The target was a DUF424 domain-containing protein from unclassified Candidatus Bathyarchaeota: MSEVYLRTSKHGRDTLVAVCDAELLGQTLKGGRVPFKVSEEFYKGIPGNIEEAIEAMHHATICNLVGKRIVEAAIDKKLVHSKAVIYFGDTPHAQIVKL

Starting antibody Fv (each chain numbered sequentially; residues not marked VH or VL are the target's): VH: QITLKESGPTLVKPTQTLTLTCTFSGFSLDGGDVQMSWIRQPPGKALEWLASIYWNDGKKNNPSLKSRLTVTKDTSKNQVVLTMTNMDPVDTATYYCARLLYIGPGYKLFDIWGQGTLVTVSS VL: DIQMTQSPSSLSTSVGDRVTITCRASQDIFGALAWYQQKPGKAPKLLIYAADNLESGVASRFSGSGSGTDFTFTISSLQPEDVATYFCQQTLVYPFTFGQGTKLEIK

The two are predicted to dock like this:
């Protein structure tokens, strides 16, 4: 079982890495400001583990993360400040924008 | 109630440096869900995003202007400051500060705007 | 940079008519698109975000649709107070970029 799905793409001058905890793919998350769909078009890339996702994030200019597993790992690696996390119920989401 | 107000000079001469201050109230710039931004609009023309600043002093500038732009903040005063060097008559525009609310991928919105201040660059 | 192209640049129509404005992105932006209304002398007002979500307090006659590169903004029944310029904006990547605008007038 993969831990996450990991997608890398290029948009303008940015490299975008989208990561979701594998069990969240295709779900609509509630409990935030608006419902949030963990869409396959945005998040479905390759299956992987946390370490592969962290490595991809180091090479990205924008990261979009959803799920306890990946967001907690990103916090532990100092890639995300806890203040940057927003919640859909108990499910965390964070964006990282490199400068 | 959330308010944003731009302040600064309305007339500058070519080559001078423009400094604009946005004073905001009704929210805190203390988490990743909010950014403060500067956006300008030349008379009769499209909006142009200039810069955004995060709670942690992270910044993004429009690359077409990046060497001319500086954005800073003072959270104790609830202020964001735009500095723009080497002003030219083509920089004549209404300058807005705006709050960027981030709530997820594709869910970024400039939900609150100041009233704007017209800055004319003329000899 | 992602260019946003609006059509038409101006439109004159009658109260009660259906209004359609389109916006095309030069690259796939998924659903990362907002629509703004700007009345003369005023700041823009957010109407629609994420392509099809109506901002709180905005009249239900306004709607949006589309994904990928092609997006549509609709006013189901034009009212006199809807005279304004309308802009689309992509919010996926920096720099954020706006359409050139569509000026809407009443005949």
């Amino acid at each position: 079982m993969s831990e996450v799905y990991l997608r890398t793409s290029k948009h303008g001058r940015d490299t975008l890495v989208a990561v979701c905890d594998a069990e969240l793919l295709g779900q609509t998350l509630k409990g935030g400001r608006v419902p949030f769909k963990v869409s396959e078009e945005f998040y479905k890339g390759i299956p992987g583990n946390i370490e592969e996702a962290i490595e991809a994030m180091h090479h990205a200019t924008i990261c979009n993360l959803v799920g306890k597993r990946i967001v907690e790992a990103a916090i532990d690696k100092k890639l995300v400040h806890s203040k940057a996390v927003i919640y859909f119920g108990d499910t965390p989401h964070a964006q990282i924008v490199k400068l | 109630q959330i308010t944003l107000k731009e302040s600064g000079p309305t007339l500058v001469k070519p080559t001078q440096t423009l400094t604009l201050t946005c004073t905001f109230s009704g929210f805190s710039l203390d988490g990743g869900d909010v950014q403060m931004s500067w956006i300008r609009q030349p008379p009769g023309k499209a909006l142009e995003w200039l810069a955004s600043i995060y709670w942690n002093d992270g910044k993004k500038n429009n690359p077409s202007l990046k060497s001319r732009l500086t954005v800073t903040k003072d959270t104790s005063k609830n202020q964001v400051v735009l500095t723009m060097t080497n002003m030219d008559p083509v920089d004549t525009a209404t300058y807005y500060c705006a709050r960027l609310l981030y709530i997820g991928p594709g869910y970024k919105l400039f939900d609150i705007w100041g009233q704007g201040t017209l800055v004319t660059v003329s000899s | 940079d992602i260019q946003m192209t609006q059509s038409p640049s101006s439109l004159s129509t009658s109260v009660g008519d259906r209004v359609t404005i389109t916006c095309r992105a030069s690259q796939d932006i998924f659903g990362a698109l907002a629509w703004y209304q700007q009345k003369p002398g005023k700041a823009p007002k957010l109407l629609i975000y994420a392509a099809d979500n109506l901002e709180s307090g905005v009249a239900s006659r306004f709607s949006g649709s589309g994904s990928g590169t092609d997006f549509t903004f609709t006013i189901s029944s034009l009212q006199p107070e809807d005279v304004a310029t309308y802009f689309c904006q992509q919010t996926l990547v920096y720099p954020f970029t706006f359409g050139q605008g569509t000026k809407l007038e009443i005949k």

All structures and outcomes are computational predictions, untested by experiment.

The first candidate carried asparagine in place of VH Ile103, which lay against target Arg33 and Val34. When this mutation was modeled, the complex was essentially unaffected, and the parent sequence was retained. Asparagine met Phe88 instead, perhaps offsetting the lost contacts.

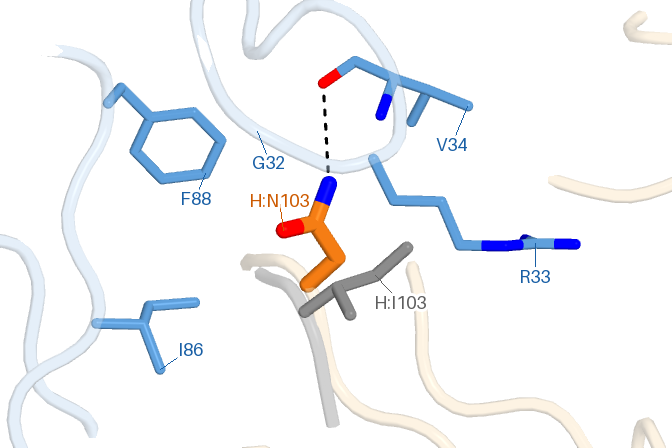
Asparagine (orange) in place of VH Ile103 (gray), with target Arg33, Val34 and Phe88 (blue). Throughout, dashed lines are the polar contacts of just the one model drawn; a bond that most other predictions lack is treated as absent in the text.

Next came phenylalanine in place of VL Tyr94, which contacted target Val97. This variant was predicted to be a much stronger binder and became the parent sequence. Phenylalanine kept Val97, reached Ile62 and formed a backbone hydrogen bond with Asp14. Removing the hydroxyl probably suited this nonpolar patch.

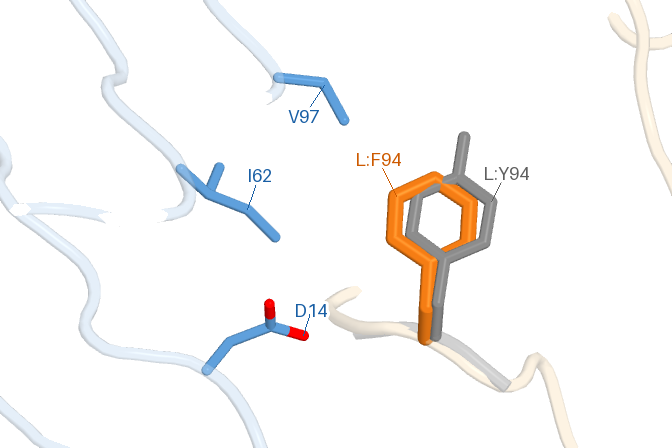
Phenylalanine in place of VL Tyr94, with target Asp14, Ile62 and Val97.

Alanine in place of VH Lys60, valine in place of VH Ile103 and proline in place of VH Tyr107 altered residues touching target Val97, Arg33 and Phe36, respectively. Here the mutations sharply lowered predicted binding. Alanine met Leu99 and valine Val34, but proline made no lasting contact and may have distorted CDR-H3.

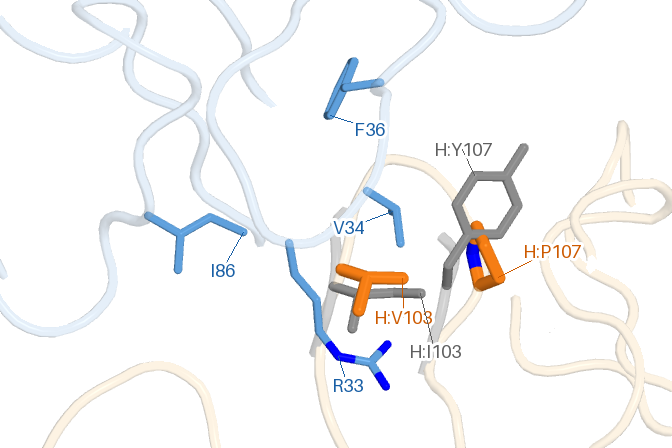
Valine and proline in place of VH Ile103 and VH Tyr107, with target Arg33, Val34 and Phe36.

Tyrosine was introduced in place of VH Lys108, which hydrogen-bonded to target Gln95. The modeled complex was destabilized. Tyrosine preserved the bond, but VH Pro105 separated from target Tyr43, Asn64 and His93.

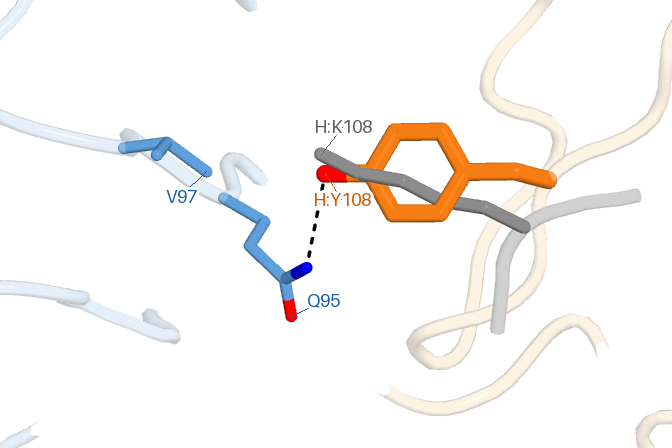
Tyrosine in place of VH Lys108, with target Gln95 and Val97.

The same mutation was paired with threonine in place of VH Lys59, which grazed target Leu99. This variant was a stronger predicted binder and became the parent sequence. Threonine remained marginal, tyrosine now also packed against Gln95, and VH Tyr54 reached Leu99. VH Pro105 lost the same contacts as before, so threonine probably helped indirectly.

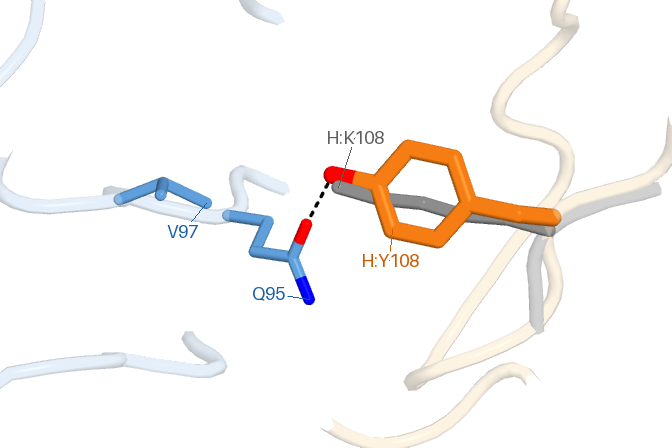
Tyrosine in place of VH Lys108 in the paired candidate, with target Gln95 and Val97.

Alanine was then tried in place of VH Pro105, which rested on target Phe36. Here predicted binding held steady, and the mutation was not retained. Alanine kept Phe36 and added a backbone hydrogen bond to His93, possibly balancing packing lost elsewhere.

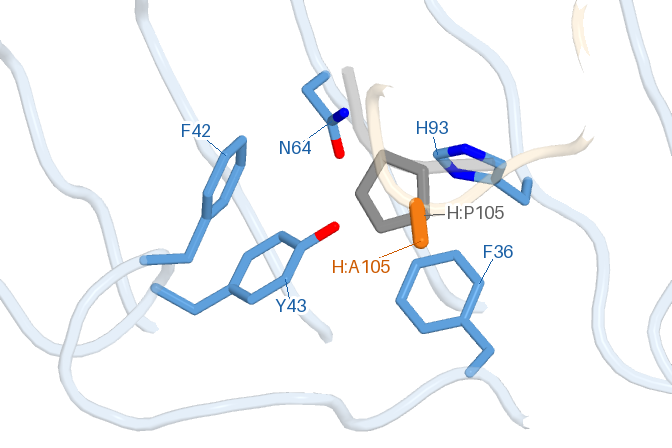
Alanine in place of VH Pro105, with target Phe36 and His93.

Tryptophan in place of VL Glu55, salt-bridged to target Arg33, accompanied histidine in place of VL Val93, which touched His11, Asp14 and Ile62. When these were modeled, the complex was greatly destabilized. Tryptophan only brushed Val34, and histidine lost Asp14. Losing that salt bridge and another, from VL Asp1 to Arg13, may have outweighed a new one from VH Asp33 to target Arg33.

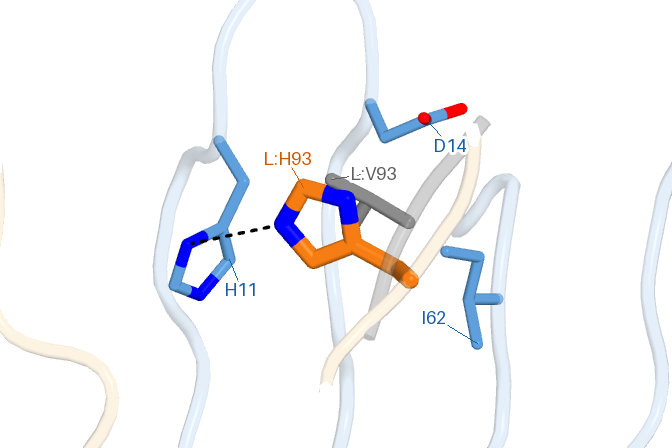
Histidine in place of VL Val93, with target His11, Asp14 and Ile62.

Another candidate had tyrosine in place of VH Pro105, on target Phe36, and arginine in place of VH Gly106, which skimmed Asn64 and Gln95. It was predicted to be a comparable binder and was not kept. Tyrosine retained Phe36 and made backbone hydrogen bonds to Asn64 and His93, while arginine contacted Phe42 and salt-bridged Glu41. Lost CDR-H2 contacts perhaps canceled these gains.

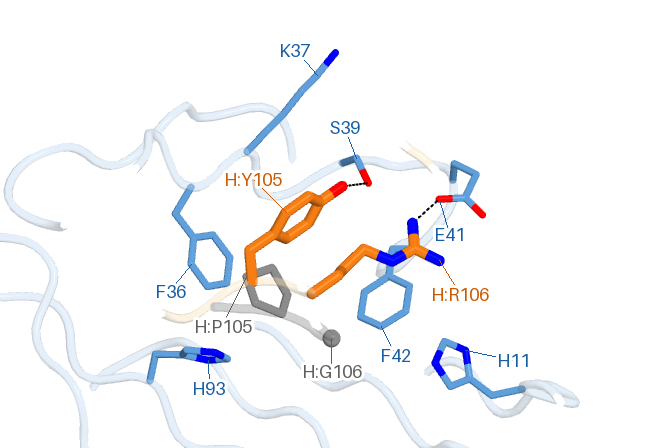
Tyrosine and arginine in place of VH Pro105 and VH Gly106, with target Phe36, Glu41 and Phe42.

Glutamine in place of VH Asp33 (on target Ile86) was combined with tyrosine in place of VH Trp55 (on His81 and Lys83) and alanine in place of VH Lys60 (contacting Val97 through Leu99). Here computed binding fell steeply. Glutamine kept Ile86, tyrosine made only glancing contacts, and alanine disengaged. The binder shifted, possibly for want of the larger ring.

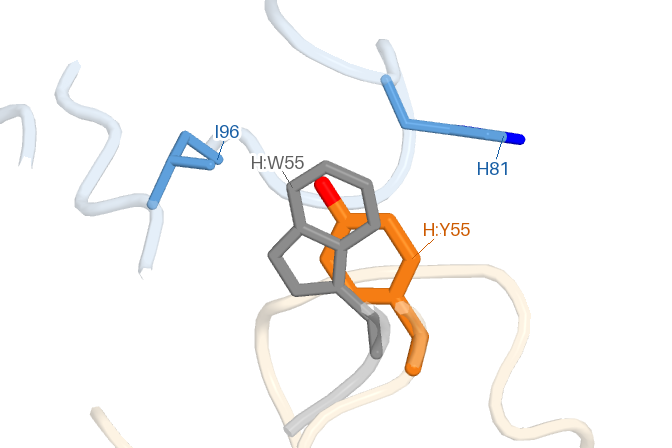
Tyrosine in place of VH Trp55, with target His81 and Ile96 and the parent overlaid on the new pose.

Alanine in place of VH Lys60 returned alongside lysine in place of VH Gly58 (grazing target Leu99) and glycine in place of VH Pro105 (on Phe36). When these were modeled, the complex was stabilized, giving a new parent sequence. Lysine and alanine scarcely reached Leu99, while glycine exchanged Phe36 for a backbone hydrogen bond to His93. Loop flexibility may have helped, but no mutation's contribution was isolated.

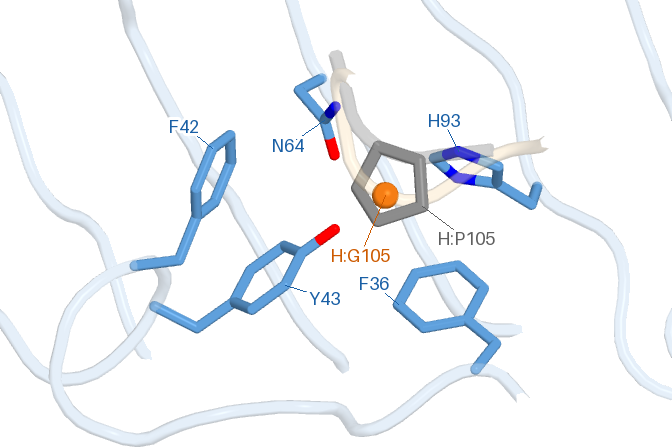
Glycine in place of VH Pro105, with target Phe36 and His93.

Histidine in place of VH Tyr102 was paired with asparagine in place of VL Asp28. The tyrosine had hydrogen-bonded to target Asn64 and His93 and lain against Ile86, His93 and Gln95; the aspartate had a backbone hydrogen bond to His11. This variant was a far weaker predicted binder. Histidine still touched His93 and Gln95, but all three hydrogen bonds disappeared, a likely cause.

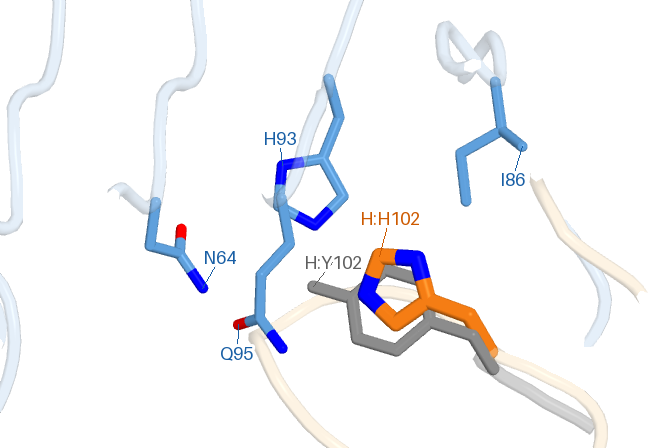
Histidine in place of VH Tyr102, with target Asn64, Ile86, His93 and Gln95.

Isoleucine in place of VH Lys58 (grazing target Leu99) joined threonine in place of VL Phe30 (on His11, Glu41 and Phe42) and leucine in place of VL Tyr49 (on Val34). Here the mutations greatly lowered predicted binding. Leucine contacted Arg33 and Val34, but the other two held no contacts, suggesting that losing the phenylalanine ring was costly.

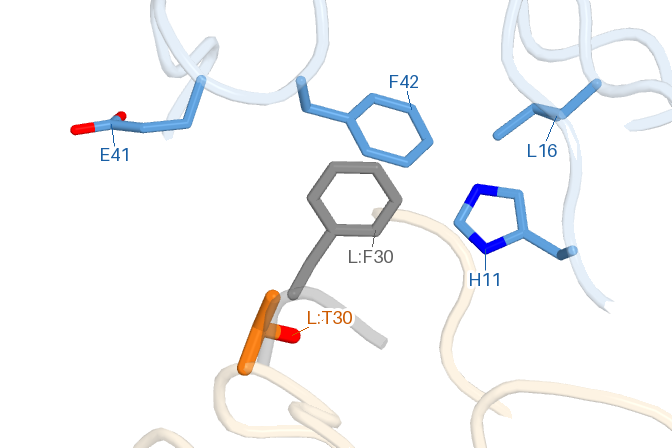
Threonine in place of VL Phe30, with target His11, Glu41 and Phe42.

Next came tyrosine in place of VH Asp33, on target Ile86, and threonine in place of VL Leu92, on His11. The modeled complex was strongly destabilized. Tyrosine kept Ile86, but threonine disengaged and nearby VL hydrogen bonds to target His11 and Gly12 vanished, probably loosening that region.

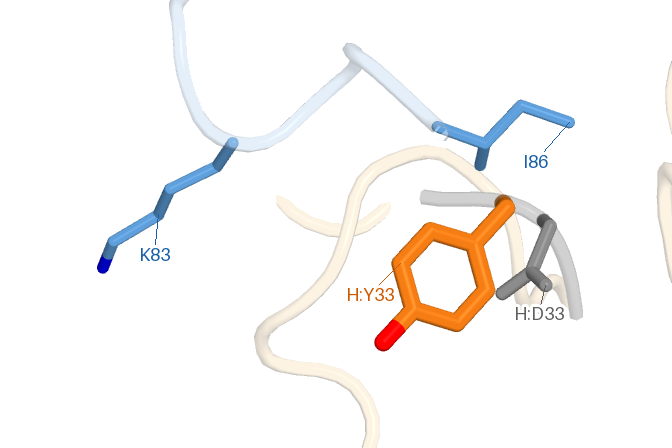
Tyrosine in place of VH Asp33, with target Lys83 and Ile86.

Arginine was introduced in place of VH Gly104, with glutamates in place of VH Gly105 and VH Gly106. The middle glycine had hydrogen-bonded to target His93, while its neighbors made only faint contacts. This candidate was predicted to be a much weaker binder. Arginine reached Val34 and Phe36, and the glutamates added packing on Phe42 and hydrogen bonds to Gln95. These gains did not explain the result; burying charge may have been costly.

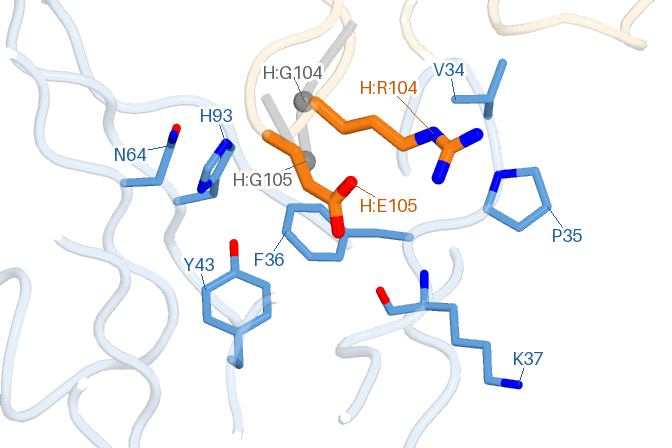
Arginine and glutamate in place of VH Gly104 and VH Gly105, with target Val34, Phe36 and His93.

Leucine in place of VH Ile103, on target Arg33, accompanied aspartate in place of VH Gly106, which skimmed Phe42, Asn64, His93 and Gln95. Here predicted binding dropped sharply. Leucine added Val34, while aspartate lay against Phe42, plausibly a poor environment for a carboxylate.

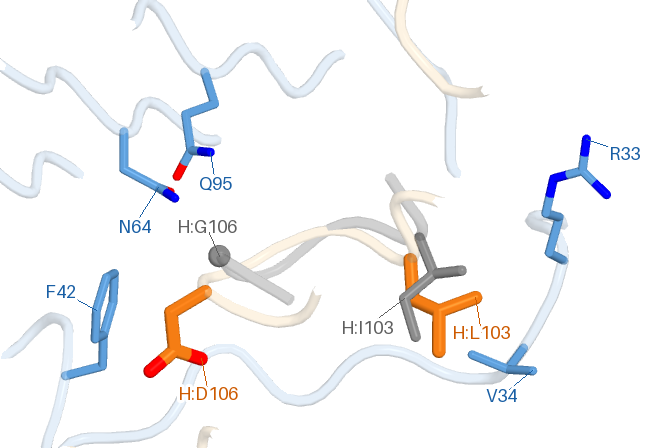
Leucine and aspartate in place of VH Ile103 and VH Gly106, with target Arg33, Val34 and Phe42.

Leucine in place of VH Gly105, bonded to target His93, was combined with isoleucine in place of VL Phe30, on His11, Glu41 and Phe42. When these were modeled, the complex was greatly destabilized. Leucine kept the bond and added Phe36, whereas isoleucine retained only Phe42, again suggesting a need for the ring.

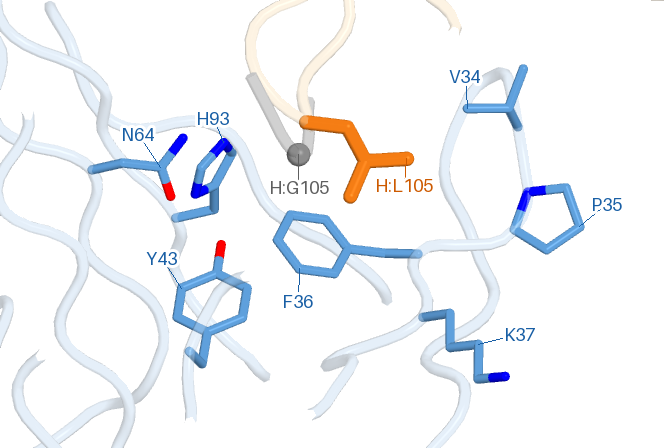
Leucine in place of VH Gly105, with target Phe36 and His93.

Tryptophan was tried in place of VL Pro95, which brushed target Arg13. This variant was a far weaker predicted binder. Tryptophan packed against Arg13, but VL Val93 lost Asp14; proline had probably maintained the shape of CDR-L3.

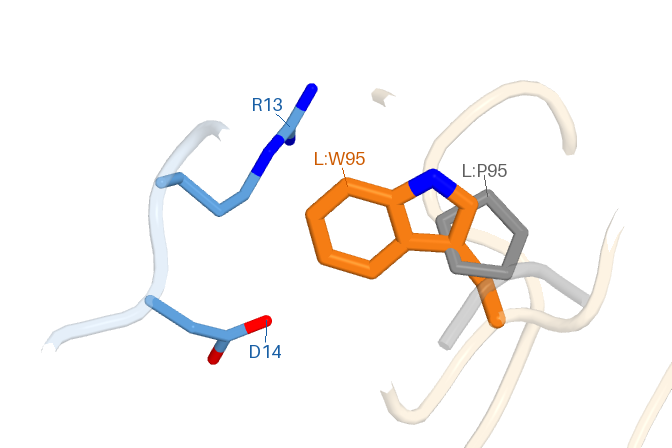
Tryptophan in place of VL Pro95, with target Arg13 and Asp14.

The best design, predicted to bind far better than the start, carried VL Phe94, VH Lys58, VH Thr59, VH Ala60, VH Gly105 and VH Tyr108: VH: QITLKESGPTLVKPTQTLTLTCTFSGFSLDGGDVQMSWIRQPPGKALEWLASIYWNDKTANNPSLKSRLTVTKDTSKNQVVLTMTNMDPVDTATYYCARLLYIGGGYYLFDIWGQGTLVTVSS VL: DIQMTQSPSSLSTSVGDRVTITCRASQDIFGALAWYQQKPGKAPKLLIYAADNLESGVASRFSGSGSGTDFTFTISSLQPEDVATYFCQQTLVFPFTFGQGTKLEIK

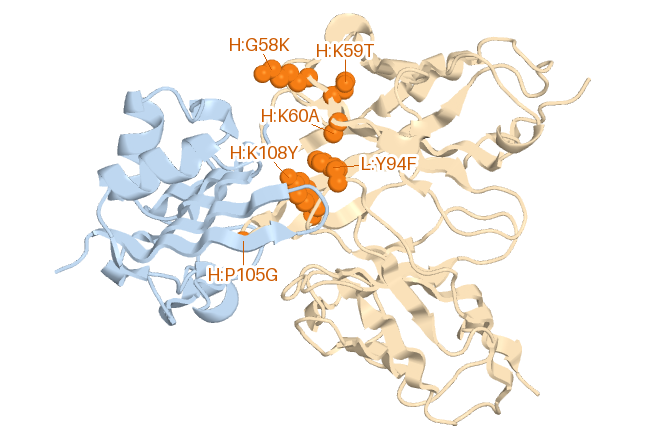
The final complex, with the target pale blue, the binder pale orange and mutated side chains as orange spheres.

The predictions favored phenylalanine at VL 94, against target Val97, and proline over tryptophan at VL 95, both supported by single mutations. Combined mutations suggested, less directly, keeping VH Tyr102 for hydrogen bonds to Asn64 and His93, VH Trp55 against His81 and Lys83, and aromatic VL Phe30 with aliphatic VL Leu92 and VL Val93 around His11. VH Tyr108, bonded to Gln95, was favored only once VH Thr59 was present.

VH 105 tolerated several residues and bonded to His93 through the backbone, so it needed no large side chain. The predictions disfavored candidates with an acidic residue at VH 106, proline at VH 107, or smaller replacements for VH Trp55, VH Tyr102 or VL Phe30, and additional contacts alone did not ensure stronger predicted binding.